The antibody Fv covered a patch of beta strands and neighboring loops on a YtkA-like domain-containing protein from a viral metagenome. The strands offered aromatic and small nonpolar side chains among charged ones, and the loops on either side each presented a glycine. All structures and binding effects described here were computed predictions, not measurements.

Target: MANSYLKGQTIKIEGRFSENGTAVDPAIVYVRTLNPANVAVDHAYGALPNDVTKVAAGHYRYDLLLDVSGTWTYRVEGAGTHVTAMEGVVTAHAPAWALW

Starting design: VH: DVQLQESGPSLVKPSQTLSLTCSVTGDSISNEHWSWIRKFPGNRLEYMGYVDPEGKAYYNPSLKSRISITRDTSKNQYYLDLNSVTTEDTATYYCANFLGSYWGQGTLVTVSA VL: DIVLTQSPATLSVTPGNSVSLSCRASQSVSTYLHWYQQKSHESPRLLIKYATELESGIPSRFSGSGSGTDFTLSINSVETEDFGMYFCQQWYKLPATFGGGTKLEIK

A model of the two together, with the target as the first chain:
């Protein structure tokens, strides 16, 4: 996956959860994003506005709009009876035409 | 706009099953986790359990096998069954969505001989 | 179960002053702690989600801070409509649990 994008792009953040090689669904799945200005936003599967989707057993996805230039971090976390997480970093660049 | 409404009996005898309905409008019950929460006399809140978007339920271990949470997607309703009640189950019962951005008005259920 | 301990149990305040309410978790709940207000004869109302995120429609005088085990709800310049019960709740480990509440009352 590329880790450098244009401001205004939407990227897909994915989380996969397994136990002993078998896909499992955590009781709760959270997605947290931190934008370049240190603003954190949390999302959850099965909560409004329904922006976290279940693609398949143990597989969840969030569409992140990169609306601020700079470094974004994100975390996908399974919580409840079993806690596990993954994190990632992506960079958004201003478009060359942004001065217009 | 999302609205939740609890319905069911206000008086239940010990050893019987307490059964409540939550009717949801403005959202599909397949879109969220839907919860039952109760408030005891003395302002103590207890999270009882929920049903998830696929219809799988999770229960507070304190309620063990006494609790069942189910749903009917065609009626856009979900249900609480609490069996073998005692006077200690007297409380105001609420339905709510996952984060509690929407709550029903609450229904007081008294367990008394 | 994760125990949430709220303090103080009762907080008396003159309108116009600012207050802070504490919620302590017996083990880390990361940022998955929420704050609710409940006035007499009303259902709870969500104020702050995920420790710091102000719920839509809630006045900006409310704010939340903290992570892990120590959380604070702050009310800047308390108004008469703010009196009532305040609860914290965690959704990190099942079962979800509530704090015992803080009663905010007029001094």

Binder residues are marked HC (heavy chain) or LC (light chain), and unmarked residues belong to the target. Numbering runs sequentially along each chain.

The first variant was LC p.Ser30Arg/p.Tyr32Trp. LC Ser30 had grazed Glu77, while LC Tyr32 lay against Tyr30 and hydrogen-bonded to Glu77. It came out behind the starting design in the prediction. The arginine formed a salt bridge with Glu77 but approached Arg75, and the tryptophan kept the packing without the hydrogen bond. Charge repulsion and the missing hydroxyl may both have outweighed the new bridge.

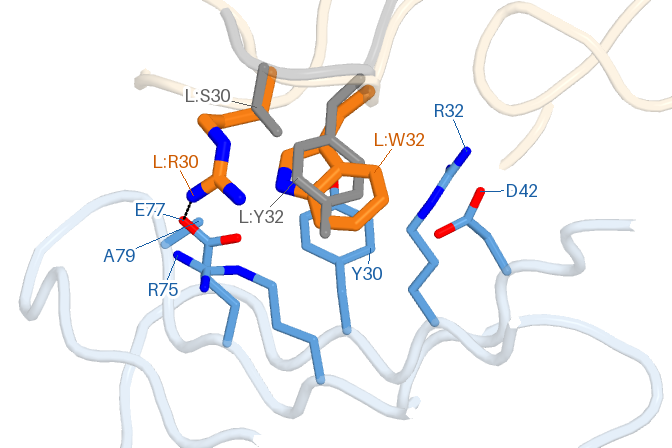
LC p.Ser30Arg/p.Tyr32Trp near Tyr30, Arg75 and Glu77, with old side chains gray, new ones orange and target residues blue. Dashes in these pictures mark polar contacts in a single prediction; the text counts only contacts that most of the models share.

HC p.Glu32Val/p.Glu54Met came next, with LC p.Tyr50Thr/p.Glu53His. HC Glu32 had rested on the Gly46–Leu48 loop, and HC Glu54 hydrogen-bonded to Tyr45. LC Tyr50 covered Tyr30 and Asp42, and LC Glu53 bonded to the Asp42 backbone. The calculation strongly disfavored this variant. Both new LC residues hydrogen-bonded to Asp42, but the threonine no longer reached Tyr30 and the methionine lost the Tyr45 bond, which were plausibly the larger effects.

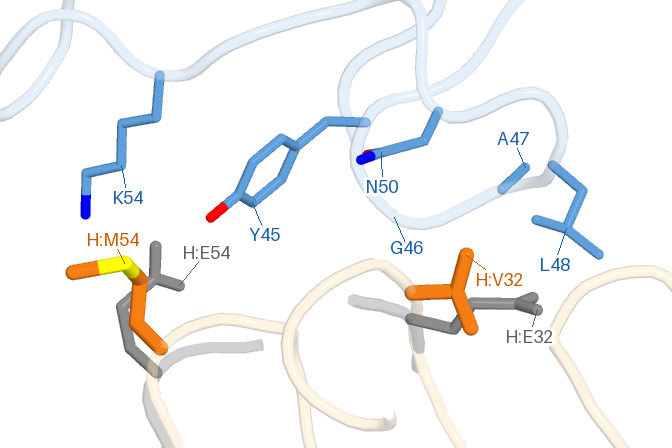
HC p.Glu32Val/p.Glu54Met beside Tyr45, Gly46, Leu48 and Lys54.

Another variant joined HC p.Asp27His/p.Phe98Leu to LC p.Tyr50Val/p.Leu94Ile. HC Asp27 had brushed Leu48, and HC Phe98 sat among Ile28, Tyr30, Ala44 and Ala47. LC Tyr50 lay over Tyr30 and Asp42, and LC Leu94 met Ala27 and Gly80. The result was expected to be a much weaker binder. The complex could not be modelled reliably, so removing two rings from around Tyr30 was only a suspected cause.

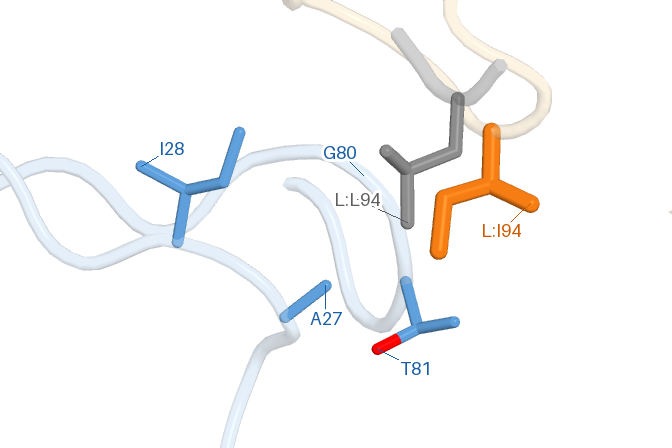
LC p.Leu94Ile near Ala27 and Gly80.

LC p.Glu53Thr/p.Lys93Leu replaced two charged residues. LC Glu53 had touched Val41 and bonded to the Asp42 backbone, close to that residue's negative charge, while LC Lys93 skimmed Gly80 and Val83. This pair came out ahead in the prediction and became the running best. The threonine made only faint contact with Asp42, and the leucine settled against Val83. Relieved repulsion and added nonpolar contact were both reasonable explanations, though they were not tested separately.

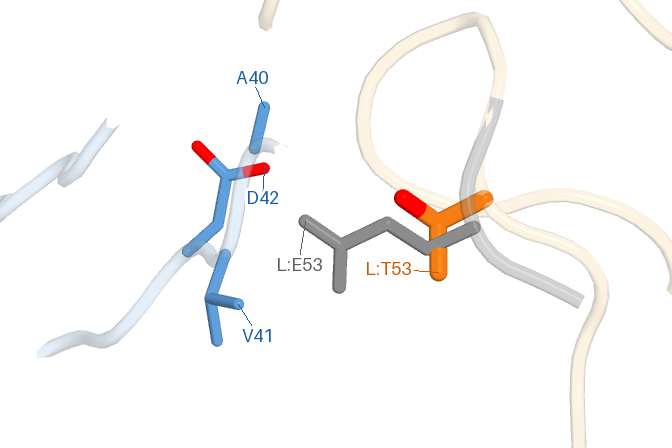
LC p.Glu53Thr beside Val41 and Asp42.

Onto that design went HC p.Glu32Gln/p.Ala57Thr/p.Ser101Glu and LC p.Tyr92Leu. HC Glu32 had lain along Gly46–Leu48, whereas HC Ala57 and HC Ser101 had no lasting contacts. LC Tyr92 touched Ala79 and Val83 and hydrogen-bonded to Glu77. The calculation favored the variant, and all four changes were carried into the running best.

LC Leu92 gave up the Glu77 bond but kept Val83 and a backbone bond to Gly80, and LC Leu93 now reached His82. HC Gln32 stayed on Gly46 and Leu48, HC Glu101 grazed Leu48, and HC Thr57 remained out of contact. The contacts did not clearly explain the gain.

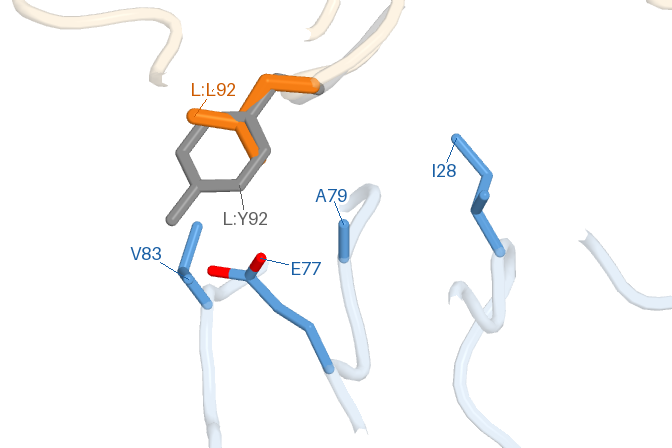
LC p.Tyr92Leu near Glu77, Ala79 and Val83.

HC p.Phe98Gln was then combined with LC p.Tyr32Gln/p.Trp91His/p.Leu94Lys. The three original aromatic residues had all engaged Tyr30, with LC Trp91 also against Ile28, and LC Leu94 rested on Gly80. In the prediction this variant fell far behind the running best. No dependable binding geometry emerged, perhaps because so much nonpolar surface had turned polar at once.

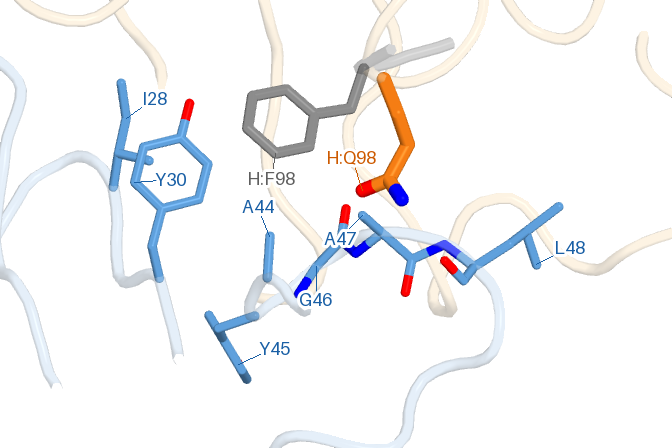
HC p.Phe98Gln, laid onto the earlier design's pose, near Tyr30, Ala44 and Ala47.

HC p.Glu54Asp with LC p.Tyr50Phe altered a glutamate that by now formed a salt bridge with Lys54, and the tyrosine over Tyr30 and Asp42. The prediction put it about level with the running best, and it was not kept. The aspartate preserved the bridge and bonded to Tyr45, although it neared Asp25. The phenylalanine made the same contacts as the tyrosine, suggesting that the hydroxyl was dispensable here.

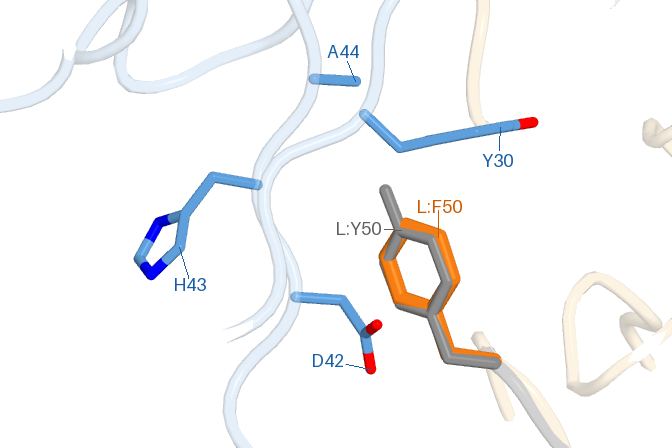
LC p.Tyr50Phe beside Tyr30 and Asp42.

In HC p.Pro53Gly with LC p.Tyr32Leu, the proline had nestled against Tyr45 and Gly46, and the tyrosine had spanned Tyr30 and Glu77. A much weaker binder was expected. The glycine made no stable contact, the leucine retained only Tyr30, and HC His33 lost hydrogen bonds to the Ala27 and Gly46 backbones. Both chains appeared to have loosened their hold.

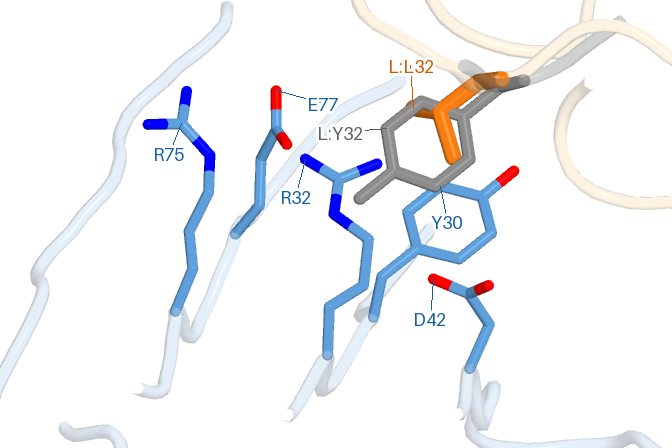
LC p.Tyr32Leu near Tyr30 and Glu77.

The next variant carried HC p.Gln32Ala/p.Asn97Asp and LC p.Leu93Tyr/p.Leu94Phe. HC Gln32 had touched Gly46 and Leu48, and HC Asn97 skimmed Leu48. LC Leu93 met His82, and LC Leu94 shared a backbone hydrogen bond with Gly80. It was disfavored by the calculation. The alanine lost Gly46, the tyrosine shifted to Val83, and the phenylalanine lost the backbone bond, so the larger rings may have fitted that loop poorly.

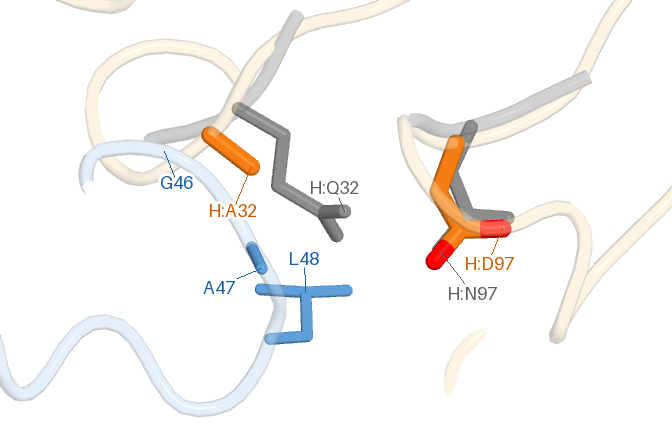
HC p.Gln32Ala/p.Asn97Asp beside Gly46, Ala47 and Leu48.

HC p.Asp27Gly/p.Asn97Arg was paired with LC p.Thr31Ser/p.Leu93Val. Both HC residues had been at the fringe of Leu48, LC Thr31 lay against Arg32 and hydrogen-bonded to it, and LC Leu93 touched His82. This combination came out behind in the prediction. The arginine gained Ala47 and a bond to the Gly46 backbone, but HC His33 lost a bond to that same backbone. The glycine and serine were out of contact, and the valine seemed too short to reach His82.

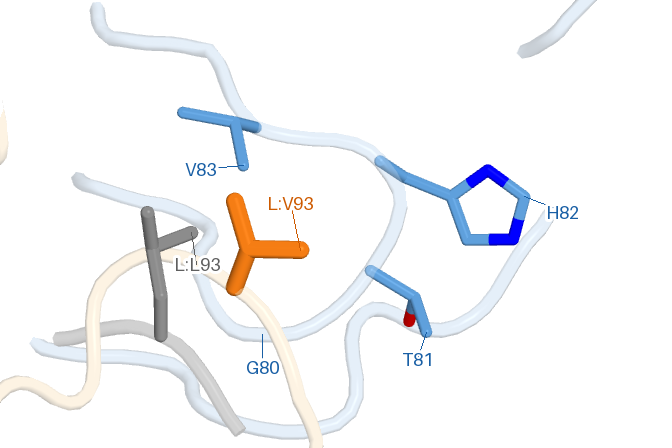
LC p.Leu93Val near Gly80, His82 and Val83.

HC p.Pro53Ile with LC p.Tyr50Lys replaced the proline against Tyr45 and Gly46 and the ring over Tyr30 and Asp42. The calculation disfavored it by a wide margin. The isoleucine kept the proline's partners, and the lysine formed salt bridges with Asp42 and Glu77, though close to Arg32. Those bridges evidently did not make up for something else, possibly the lost aromatic face or the proline's rigidity.

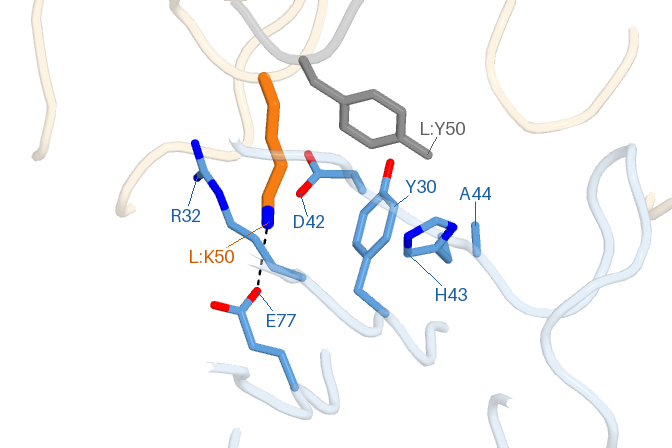
LC p.Tyr50Lys among Tyr30, Arg32, Asp42 and Glu77.

HC p.Asp27Pro with LC p.Thr31Ser changed the aspartate that brushed Leu48 and the threonine bonded to Arg32. Predicted binding was essentially unchanged, and the running best stood. The proline lay clear of the target, and this time the serine held the Arg32 bond. The threonine's methyl group therefore seemed to add little, and serine alone probably did not explain the earlier loss.

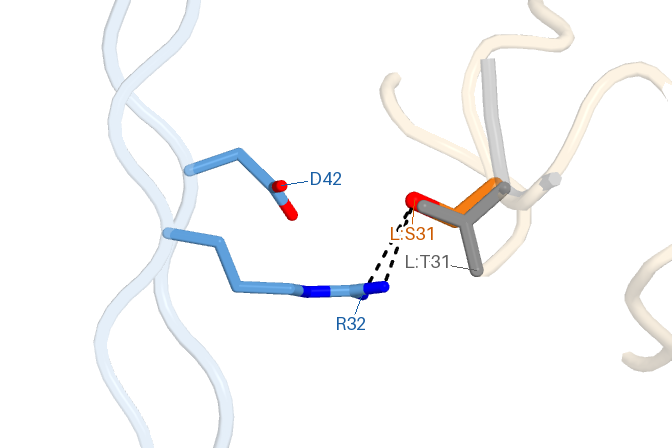
LC p.Thr31Ser beside Arg32.

HC p.Tyr50Gly/p.Glu54Met/p.Tyr102Arg followed, together with LC p.Thr31Asp. HC Tyr50 had lightly touched Ala27, HC Glu54 paired with Lys54, HC Tyr102 leaned on Leu48, and LC Thr31 bonded to Arg32. The variant was expected to be a far weaker binder. The aspartate made a salt bridge with Arg32, but the Lys54 bridge was gone and neither the glycine nor the arginine engaged the target. Those HC losses probably dominated.

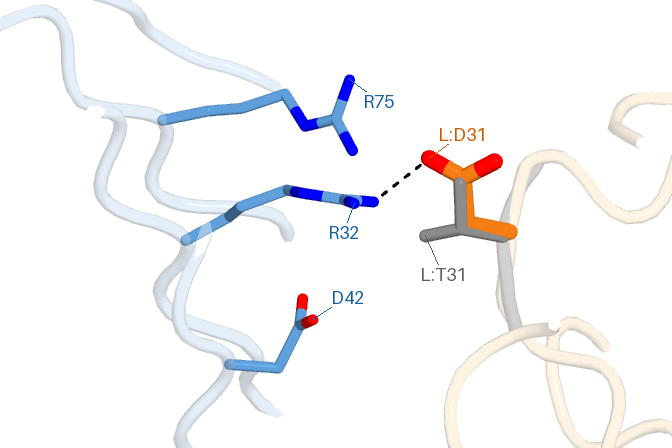
LC p.Thr31Asp near Arg32 and Arg75.

HC p.Ser30Thr with LC p.Trp91Thr involved a serine away from the target and a tryptophan that lay on Ile28 while its backbone bonded to Tyr30. The calculation neither favored nor disfavored it, and it was not adopted. LC Thr91 kept the backbone bond and added a hydrogen bond to Tyr30, while HC Phe98 moved from its usual partners onto Ile28. This rearrangement may have compensated for the missing ring.

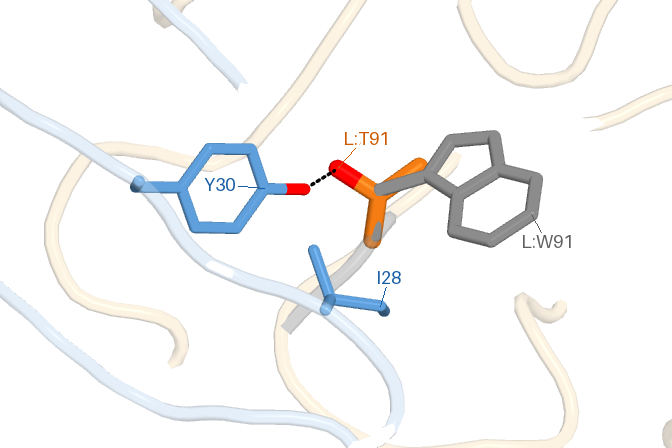
LC p.Trp91Thr beside Ile28 and Tyr30.

LC p.Leu92Asp/p.Leu93Asn replaced the leucines touching Val83 and His82. A weaker binder was expected from this pair. The backbone bond to Gly80 survived, but both nonpolar contacts disappeared and the aspartate sat near Glu77. Lost packing and charge repulsion were the likely costs.

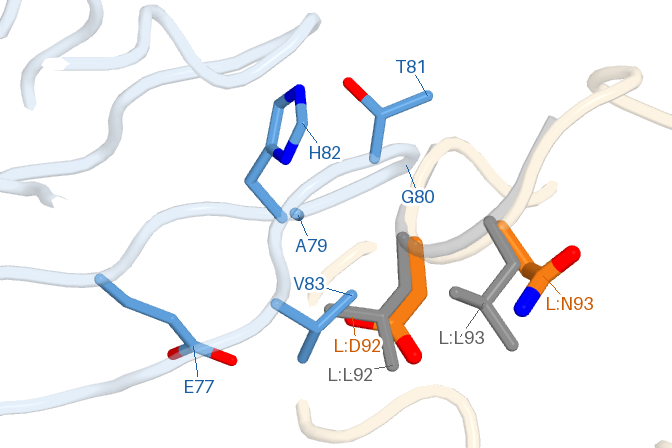
LC p.Leu92Asp/p.Leu93Asn near Glu77, Gly80, His82 and Val83.

Next came HC p.Asn31Thr/p.Glu54Gln/p.Phe98Leu with LC p.Thr31Ile. HC Asn31 had skimmed Gly46, Ala47 and Asn50, HC Glu54 paired with Lys54, and HC Phe98 contacted Tyr30, Ala44 and Ala47. LC Thr31 bonded to Arg32. The variant came out far behind in the prediction. The glutamine traded the salt bridge for a Tyr45 hydrogen bond, the leucine rested only on Ile28, and the isoleucine touched Arg32 without bonding. Any of these could have contributed.

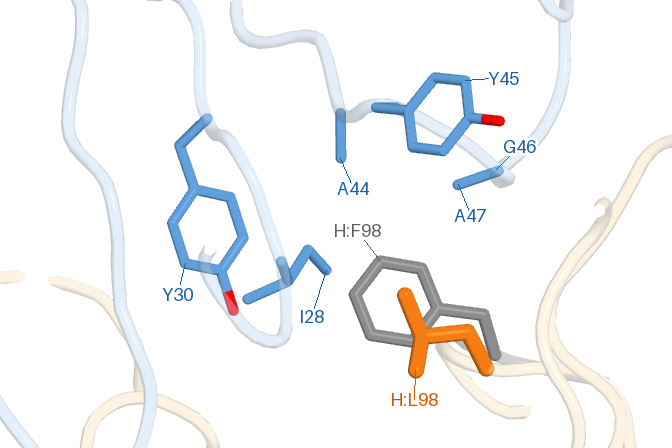
HC p.Phe98Leu near Ile28, Tyr30, Ala44 and Ala47.

HC p.Asn31Tyr/p.Gln32Val/p.Glu54Val was tried with LC p.Leu92Phe. The original residues had respectively grazed the loop around Asn50, touched Gly46 and Leu48, paired with Lys54, and met Val83. The calculation disfavored the set. The tyrosine settled on Asn50, HC Val32 kept the glutamine's partners, and the phenylalanine added Glu77 and Ala79. However, the Lys54 bridge, the His82 contact and hydrogen bonds from HC His33 were lost, apparently outweighing the extra packing.

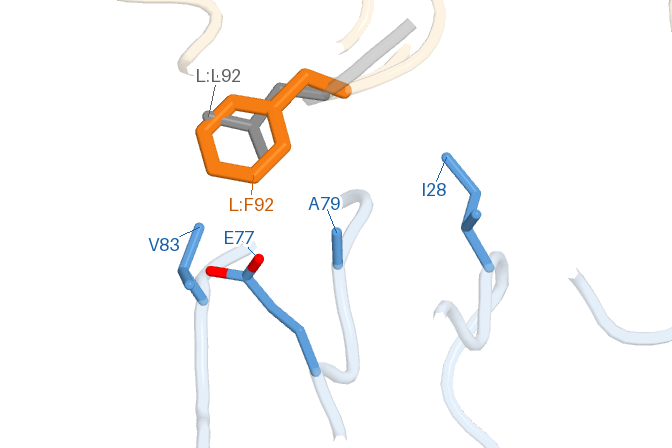
LC p.Leu92Phe near Glu77, Ala79 and Val83.

HC p.Pro53Ser was combined with LC p.Tyr32Phe/p.Leu92Tyr/p.Leu93Tyr. The proline had rested on Tyr45 and Gly46, LC Tyr32 bonded to Glu77, and the leucines met Val83 and His82. This variant was expected to be a much weaker binder. The serine bonded to Tyr45 but lost the packing, and LC Tyr93 left His82 for Val83. LC Phe32 made broader contact but could not bond to Glu77. LC Tyr92 supplied such a bond instead, which seemingly did not offset the losses.

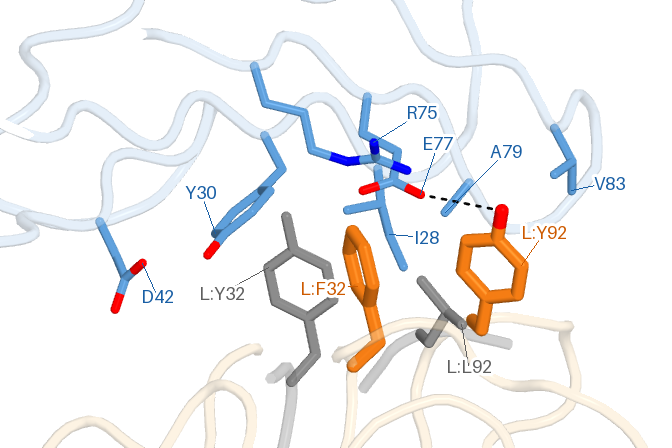
LC p.Tyr32Phe/p.Leu92Tyr near Tyr30, Glu77, Ala79 and Val83.

The overall best design carried HC p.Glu32Gln/p.Ala57Thr/p.Ser101Glu and LC p.Glu53Thr/p.Tyr92Leu/p.Lys93Leu. It came out ahead of the starting design in the prediction, with a confidently modelled interface.

Final design: VH: DVQLQESGPSLVKPSQTLSLTCSVTGDSISNQHWSWIRKFPGNRLEYMGYVDPEGKTYYNPSLKSRISITRDTSKNQYYLDLNSVTTEDTATYYCANFLGEYWGQGTLVTVSA VL: DIVLTQSPATLSVTPGNSVSLSCRASQSVSTYLHWYQQKSHESPRLLIKYATTLESGIPSRFSGSGSGTDFTLSINSVETEDFGMYFCQQWLLLPATFGGGTKLEIK

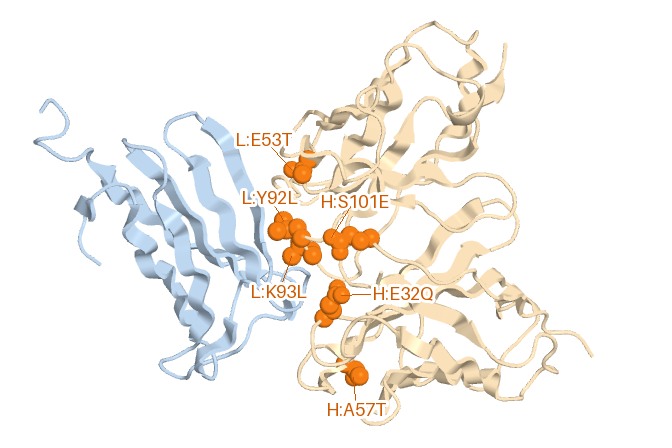
The whole final complex, with the target pale blue, the binder pale orange and side chains that differ from the start as orange spheres.

Since changes always came in groups, the preferences at single positions remained inferences. Around Tyr30, the predictions favored aromatic side chains: phenylalanine at HC 98, tyrosine or phenylalanine at LC 50, and tyrosine at LC 32, where the hydroxyl reached Glu77. LC 91 tolerated threonine in place of tryptophan. Along Tyr45–Leu48, they favored keeping HC Pro53 and the hydrogen bonds from HC His33 to the target's backbone, with HC Gln32 and HC Tyr102 against Leu48.

At the edges, the predictions favored an acidic residue at HC 54 for Lys54, a small hydroxyl residue at LC 31 for Arg32, and leucines at LC 92 to 94 along the Gly80–Val83 loop. They argued against acidic residues at LC 53 beside Asp42 or LC 92 beside Glu77, against bulky rings in place of those leucines, and against accepting a new salt bridge at the cost of established packing and hydrogen bonds.